# Shaping a minibinder against a fungal flavodoxin-like domain

A lone tryptophan marks this binding site on the flavodoxin-like domain of NADPH-dependent diflavin oxidoreductase 1 from Cryptococcus neoformans. It belongs to a helical surface where leucines, a methionine and a tyrosine mix with charged residues, including several arginines.

Target sequence: PMILYASETGNAQDTAERVARAFRANGRAVTCLPMDQFPISALPHTYLLILLTSTHGRGDPPPAMLPLWTALLRSSLPEDILEDVHFALFGLGDSSYERFCYAGKMLLRRMEQLGATKMGEPAWGDERSPNGIEDAFLPWLQQTL

Starting minibinder, 77 residues: NEEKEEERRERIAEIIEFIFDLINDIFDDLEEIYELLEQPDGNSKKTKEKIFKILIYIYGKLVLMKNDFKELISLLN

Structure prediction before any mutation:
Amino acid sequence: PMILYASETGNAQDTAERVARAFRANGRAVTCLPMDQFPISALPHTYLLILLTSTHGRGDPPPAMLPLWTALLRSSLPEDILEDVHFALFGLGDSSYERFCYAGKMLLRRMEQLGATKMGEPAWGDERSPNGIEDAFLPWLQQTL
Amino acid sequence: NEEKEEERRERIAEIIEFIFDLINDIFDDLEEIYELLEQPDGNSKKTKEKIFKILIYIYGKLVLMKNDFKELISLLN
């Protein structure tokens, strides 16, 4: 599997590395990269994706997400370009903001529009929850393994 | 059949709600652009770069919305 993460403060990176460690503890090889370091041309051939992204400010995607995001928006893309791609997604956010986990929600929607298949349900980590993002992250990680 | 019809109706409602949220978000993005242009440094390179980034976000929401309308049309046929 390929784990791709994006965050401004490193919180998605920390969480992505925890996902990688969990896969490796189960004997599964995995690659973990920032989204902006992944060759976008390989995306349609990456059949197992795990996406982690945070939302900052007024719902903005983090900078590392922008190259992937803008590539997914190209009008020349076939509508089924990601038909072989299966993905799981975890968004990190803060529910005190109106656009809670908006970067992740938009990415999810666009992946599906391009033919990708969800692996389980996406989850939305909330810094405002009693145990922070852990309340959503731990069940989502168990589902994803 | 009736179970599938109910799922179709629920999907239609979900898509409409999502489209409405996208419209509201685009209005907020446009308001942010107006605010940036009214600032004393509204002509600066830094402010122009911020506006271009917001325009990219608006474009993305329009792409999502166009495809949501395509799905909606398909479900109505």
């Amino acid at each position: 599997p390929m784990i791709l993460y994006a965050s401004e403060t490193g919180n998605a990176q920390d969480t992505a590395e925890r996902v990688a460690r969990a896969f490796r503890a189960n004997g599964r090889a995995v690659t973990c990269l920032p989204m902006d370091q992944f060759p976008i041309s390989a995306l349609p051939h990456t059949y197992l994706l795990i996406l982690l992204t945070s939302t900052h400010g007024r719902g903005d995607p983090p900078p590392a997400m922008l190259p992937l995001w803008t590539a997914l928006l190209r009008s020349s893309l076939p509508e089924d370009i990601l038909e072989d791609v299966h993905f799981a997604l975890f968004g990190l956010g803060d529910s005190s903001y109106e656009r809670f986990c908006y970067a992740g929600k938009m990415l999810l929607r666009r992946m599906e529009q391009l033919g990708a298949t969800k692996m389980g349900e996406p989850a939305w980590g909330d810094e405002r929850s009693p145990n922070g993002i852990e309340d959503a992250f731990l069940p989502w990680l168990q589902q994803t393994l | 059949n009736e179970e599938k019809e109910e799922e179709r109706r629920e999907r239609i409602a979900e898509i409409i709600e999502f489209i409405f949220d996208l419209i509201n978000d685009i209005f907020d993005d446009l308001e942010e652009i107006y605010e940036l242009l009214e600032q004393p440094d509204g002509n600066s390179k830094k402010t122009k770069e911020k506006i271009f980034k917001i325009l990219i976000y608006i474009y993305g929401k329009l792409v999502l919305m166009k495809n949501d309308f395509k799905e909606l049309i398909s479900l109505l046929n």

All structures and binding effects here were computed, not measured, and each verdict reflects how a predicted interface was judged.

At the start, the binder's second helix placed Leu64 against the target's Trp69, Met106, Arg109 and Arg110. Its first helix offered acidic side chains to the target's Arg58 and Arg99. Each mutant was made from the best design so far.

Mutant 1. F18I/V63I left predicted binding about the same. On the first helix, the smaller Ile18 only grazed target Arg109, where phenylalanine had rested. On the second, Ile63 kept valine's contact with target Leu73 and also reached Arg110. Loss and gain may have cancelled, and neither edit was kept.

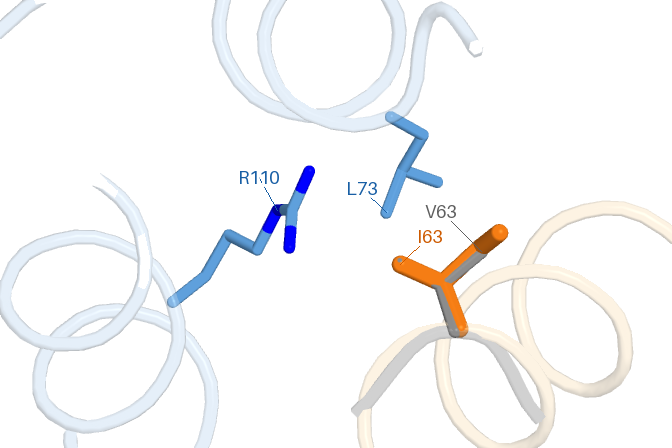
V63I beside target Leu73 and Arg110, with the old side chain in gray, the new one in orange and target residues in blue. The close-ups each come from a single predicted structure, whose polar contacts are dashed; some don't hold up in repeat predictions, and the text doesn't count them.

Mutant 2. D25M/Y57H greatly improved the modelled interface, and both edits were carried forward. Binder Asp25 had formed a salt bridge with target Arg99 and a hydrogen bond with Tyr102. Methionine instead lay against both, and against Gly59, while binder Asp21 took up a hydrogen bond to the tyrosine. On the second helix, His57 retained the contact with target Asp60 but lost Pro61 and Leu66. A flexible, nonpolar side chain may suit the target's tyrosine ring and arginine stalk, though neither edit was tested alone.

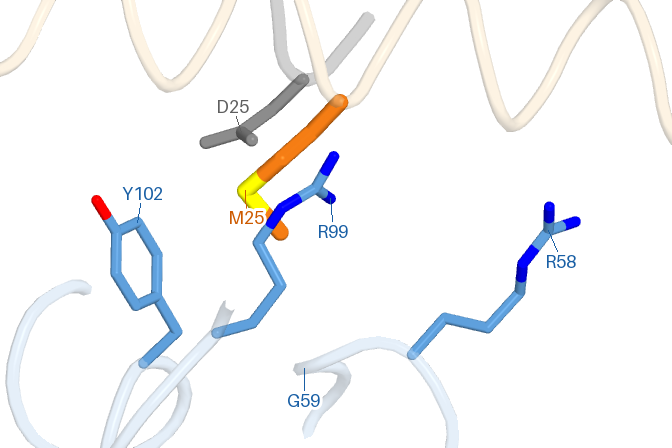
D25M with target Arg58, Gly59, Arg99 and Tyr102.

Mutant 3. D21H/E32Q/V63I came out far behind in the prediction. Binder His21 touched target Tyr102 without aspartate's hydrogen bond, and Gln32 gave up the salt bridge to target Arg58. Binder position 63 stayed against target Leu73, so the two first-helix edits seemed the likelier causes.

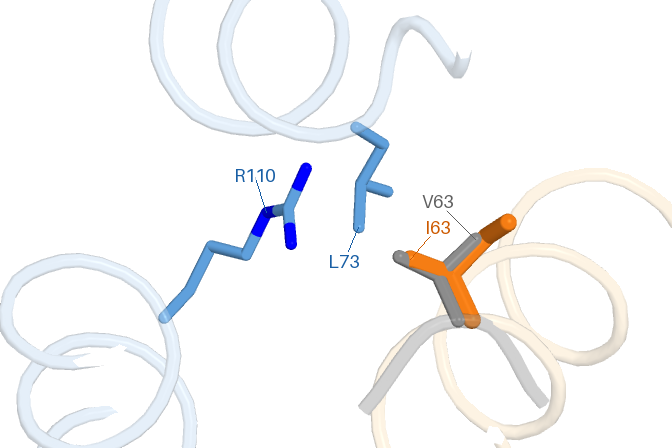
V63I near target Leu73 and Arg110.

Mutant 4. L22V/E32K was predicted to diminish binding sharply. Shortening binder Leu22 removed its contact with target Met106. The charge reversal at binder position 32 traded a salt bridge with target Arg58 for one with Asp60. The new pairing apparently could not make up for what was lost.

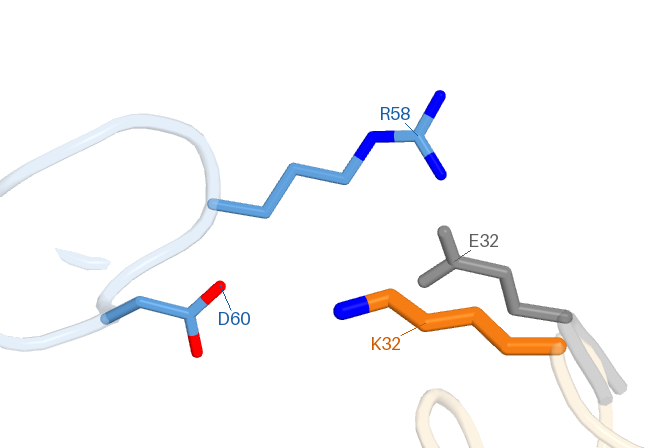
E32K with target Arg58 and Asp60.

Mutant 5. With Y59D/K70Q, predicted affinity was much lower. Both second-helix positions lost their partners: Tyr59 had leaned on target Leu73, and Lys70 had paired with target Glu79. Aspartate is a poor match for leucine and glutamine cannot form a salt bridge, so either edit could have been responsible.

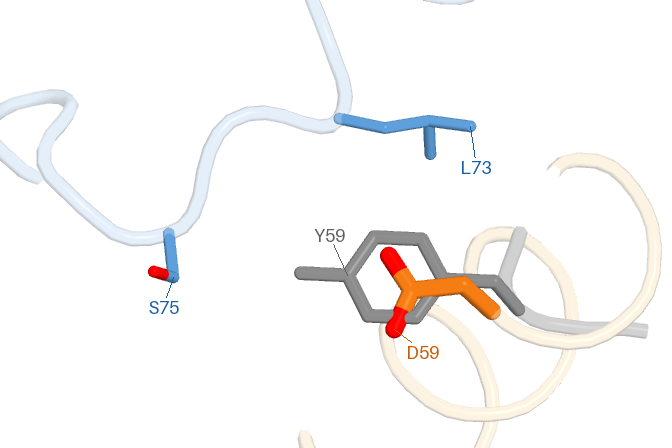
Y59D beside target Leu73 and Ser75.

Mutant 6. D21I/L64N was expected to be a far weaker binder. No reliable binding arrangement emerged, leaving no new contacts to inspect. Binder Leu64 had nestled against target Trp69 and Met106, nonpolar company that probably suits asparagine poorly. Isoleucine also could not reproduce the hydrogen bond from binder Asp21 to target Tyr102.

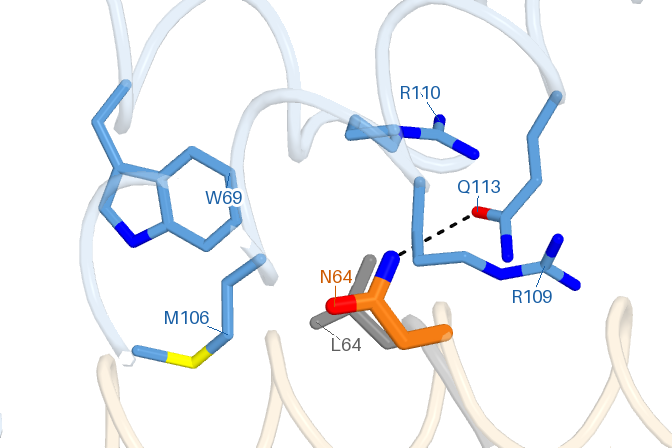
L64N with target Trp69, Met106, Arg109, Arg110 and Gln113.

Mutant 7. With E32Y/H57K/G60M, the modelled interface deteriorated. Binder Tyr32 rested on target Arg58 in place of a salt bridge, and Lys57 added a salt bridge to target Asp60. Binder Met60 reached target Thr70 and Leu73 from a spot where glycine had made little contact. These plausible contacts did not explain the decline.

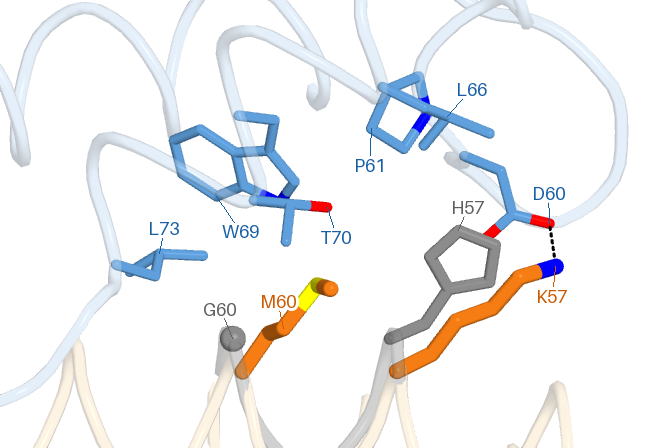
H57K and G60M with target Asp60, Pro61, Leu66, Trp69, Thr70 and Leu73.

Mutant 8. F27G/M65I finished about level in the prediction and was not kept. The two binder positions, one on each helix, had no lasting contact with the target before or after, which fit the outcome.

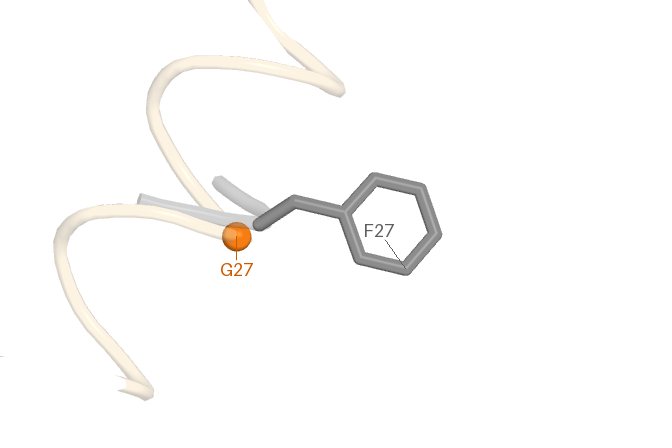
F27G, with no target residue near enough to be drawn.

Mutant 9. D21V/D68S made little difference to predicted affinity and was set aside. Binder Val21 still touched target Tyr102, without the hydrogen bond. Binder Ser68 lost aspartate's links to target Arg109 and Gln113, and the salt bridge from binder Glu71 to that arginine also disappeared. These polar contacts seemed dispensable, which suggested that the missing hydrogen bond alone did not explain mutant 3.

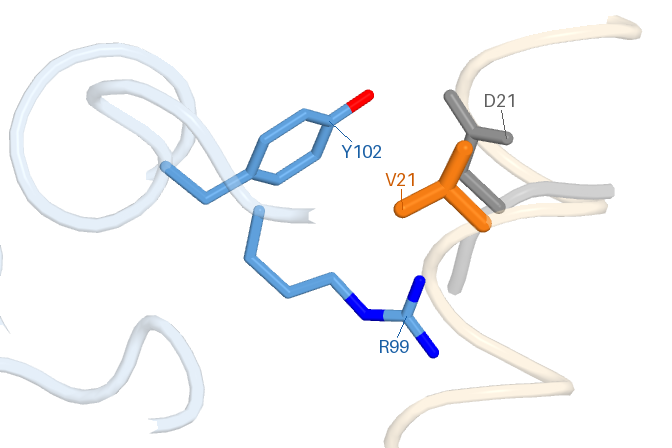
D21V near target Arg99 and Tyr102.

Mutant 10. F18Q/E32Q fell far behind in the prediction. Binder Phe18 had spread across target Lys105, Met106 and Arg109, whereas glutamine reached only the arginine. Binder Gln32 replaced its salt bridge to target Arg58 with a hydrogen bond. Both glutamines found hydrogen-bond partners, but these apparently could not replace the nonpolar surface, the charge, or both.

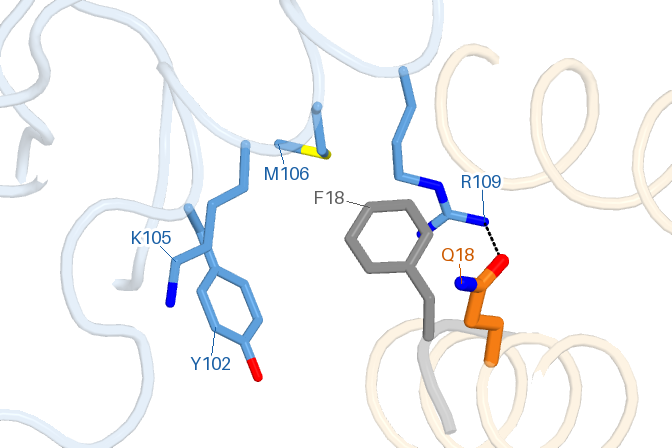
F18Q with target Tyr102, Lys105, Met106 and Arg109.

Mutant 11. K48Q/I56F was predicted to boost binding and became the best design so far. On the second helix, Ile56 had merely brushed target Thr70, while the larger phenylalanine settled against both Thr70 and Leu73. Binder position 48 had no stable target contact in either form. Better coverage of this largely nonpolar patch was the likelier explanation, although the edits were not separated.

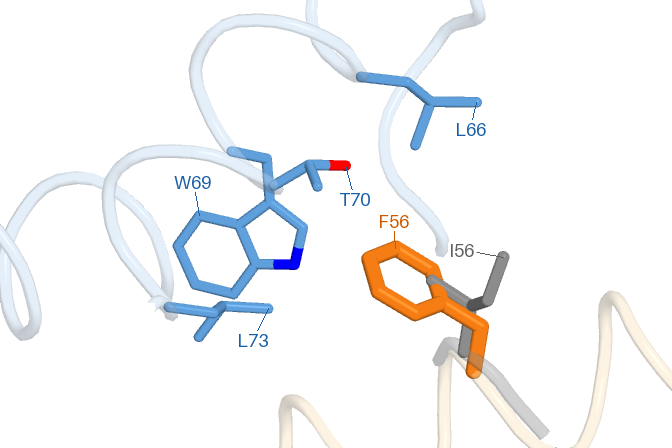
I56F beside target Leu66, Trp69, Thr70 and Leu73.

Mutant 12. After N24E/I54T, predicted affinity was essentially unchanged, and the edits were dropped. Binder Asn24 had scarcely reached target Arg99, and its replacement sat near the similarly charged target Glu98 at no evident cost. Binder position 54 stayed out of the interface.

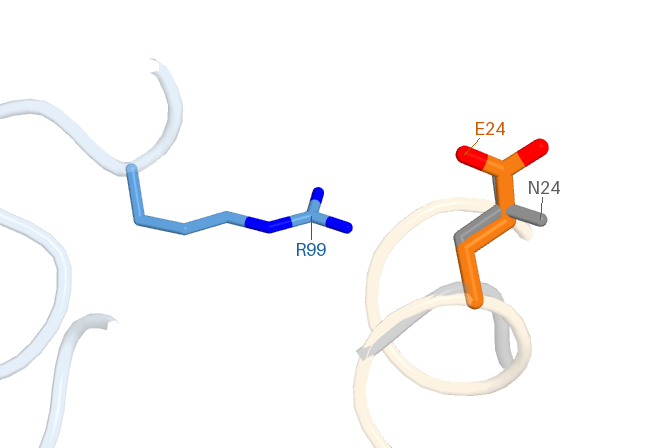
N24E near target Arg99.

Mutant 13. Y59F/L64F made the modelled interface deteriorate severely, and the binder could no longer be placed with confidence. Binder Tyr59 had by then only skimmed target Leu73, whereas Leu64 had been closely surrounded by target side chains. A rigid ring may have been too bulky for that spot, though a role for the lost tyrosine hydroxyl could not be excluded.

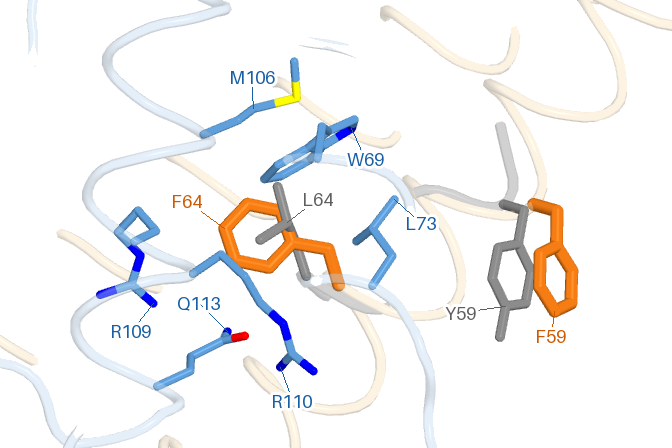
L64F and Y59F with target Trp69, Leu73, Met106, Arg109, Arg110 and Gln113.

Mutant 14. E32Y/L37K/M65I came out ahead in the prediction, and all three edits were kept. Binder Glu32 had been making only slight contact with target Arg58. Tyrosine lay against that arginine, as aromatic rings often do, and binder Asp29 gained a salt bridge to it. Binder positions 37 and 65 had no regular target contact before or after. Tyr32 offered the most visible explanation, but it had also appeared in mutant 7, so the accompanying edits or the background evidently mattered.

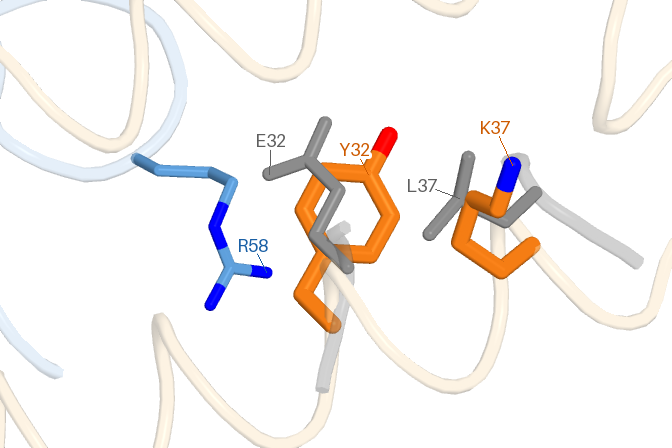
E32Y and L37K with target Arg58.

Mutant 15. L64M/E71I was expected to be a much weaker binder. Methionine preserved all the contacts of binder Leu64, while binder position 71 exchanged its salt bridge to target Arg109 for contact with Gln113. Elsewhere, binder Phe18 slipped off target Tyr102, and binder Phe56 off target Leu73. Mutant 9 had lost the same salt bridge harmlessly, so a subtle change in fit was plausible, but the contacts did not settle the cause.

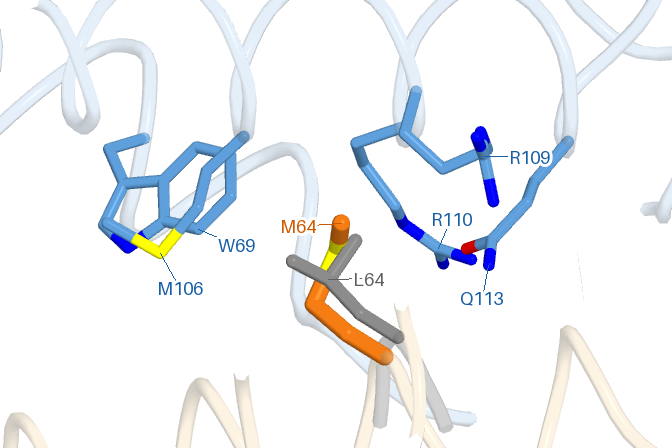
L64M among target Trp69, Met106, Arg109, Arg110 and Gln113.

Mutant 16. Y32E/H57F roughly tied with the best design so far in the prediction and was not adopted. Binder Glu32 formed a salt bridge with target Arg58 as binder Asp29 lost its own. Binder Phe57 kept histidine's contacts with target Asp60 and Pro61 and added Leu66. Either both edits were tolerated or their effects offset each other.

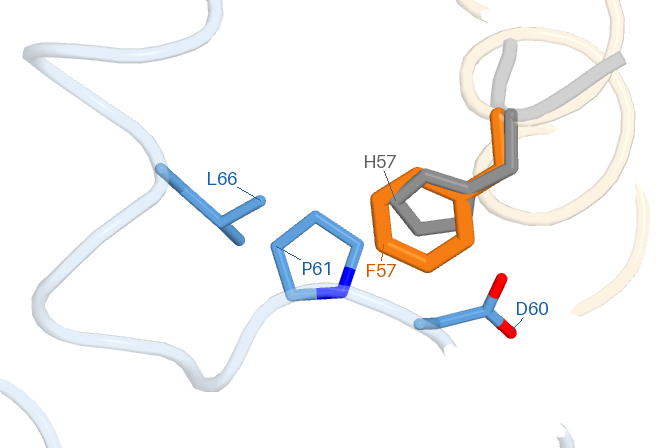
H57F beside target Asp60, Pro61 and Leu66.

Mutant 17. For H57Q/L64A, predicted affinity was far lower, and the prediction yielded no trustworthy complex. Alanine was probably too small to fill the place of binder Leu64 beside target Trp69 and Met106. Removing the ring of binder His57 from target Asp60 and Pro61 may also have contributed.

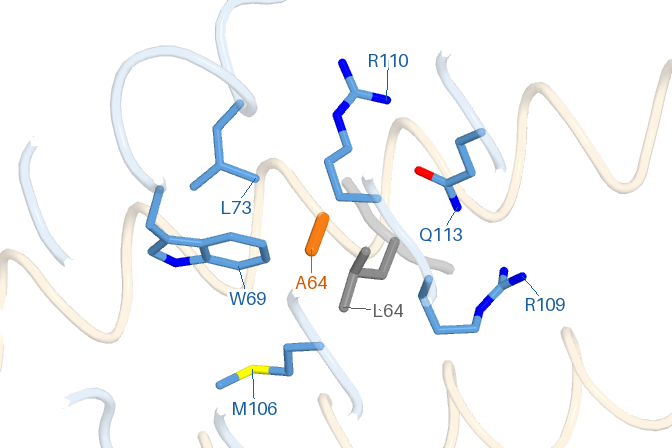
L64A with target Trp69, Leu73, Met106, Arg109, Arg110 and Gln113.

The overall best was mutant 14, which carried D25M/E32Y/L37K/K48Q/I56F/Y57H/M65I. Its interface was modelled with confidence, and it was expected to be a far stronger binder than the starting design.

Final sequence: NEEKEEERRERIAEIIEFIFDLINMIFDDLEYIYELKEQPDGNSKKTQEKIFKILFHIYGKLVLIKNDFKELISLLN

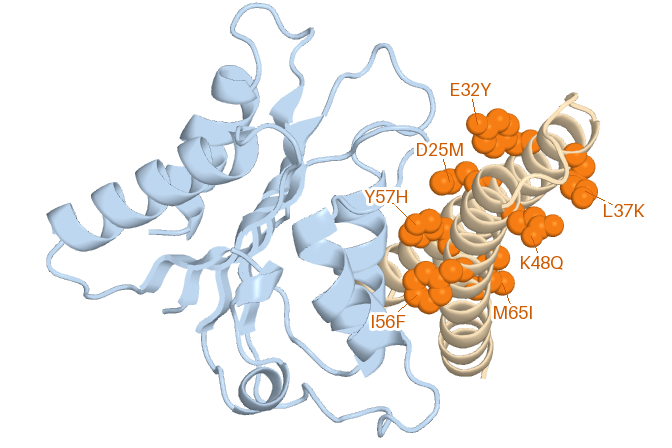
The final complex, with the target in pale blue, the binder in pale orange and side chains that differ from the start as orange spheres.

The predictions favored a binder built around leucine at position 64, seated against target Trp69, Met106, Arg109 and Arg110. Every mutant that replaced it did far worse, though each carried a second edit. Around it, they favored broad nonpolar contact: binder Phe18 and Leu22 on target Met106, Met25 along target Arg99 and Tyr102, and Phe56 over target Thr70 and Leu73. Binder position 57 did well with histidine or phenylalanine by target Asp60 and Pro61, and position 32 with tyrosine or glutamate facing target Arg58. The binder's aspartates at 21 and 68 appeared replaceable.

Since edits came in groups, the warnings are inferences too. In the binder, the predictions argued against glutamine or lysine at 32, a polar residue at 18, a shorter one at 22, and giving up Tyr59 and Lys70 together. Most consistently, they disfavored making position 64 smaller, bulkier, more flexible or polar.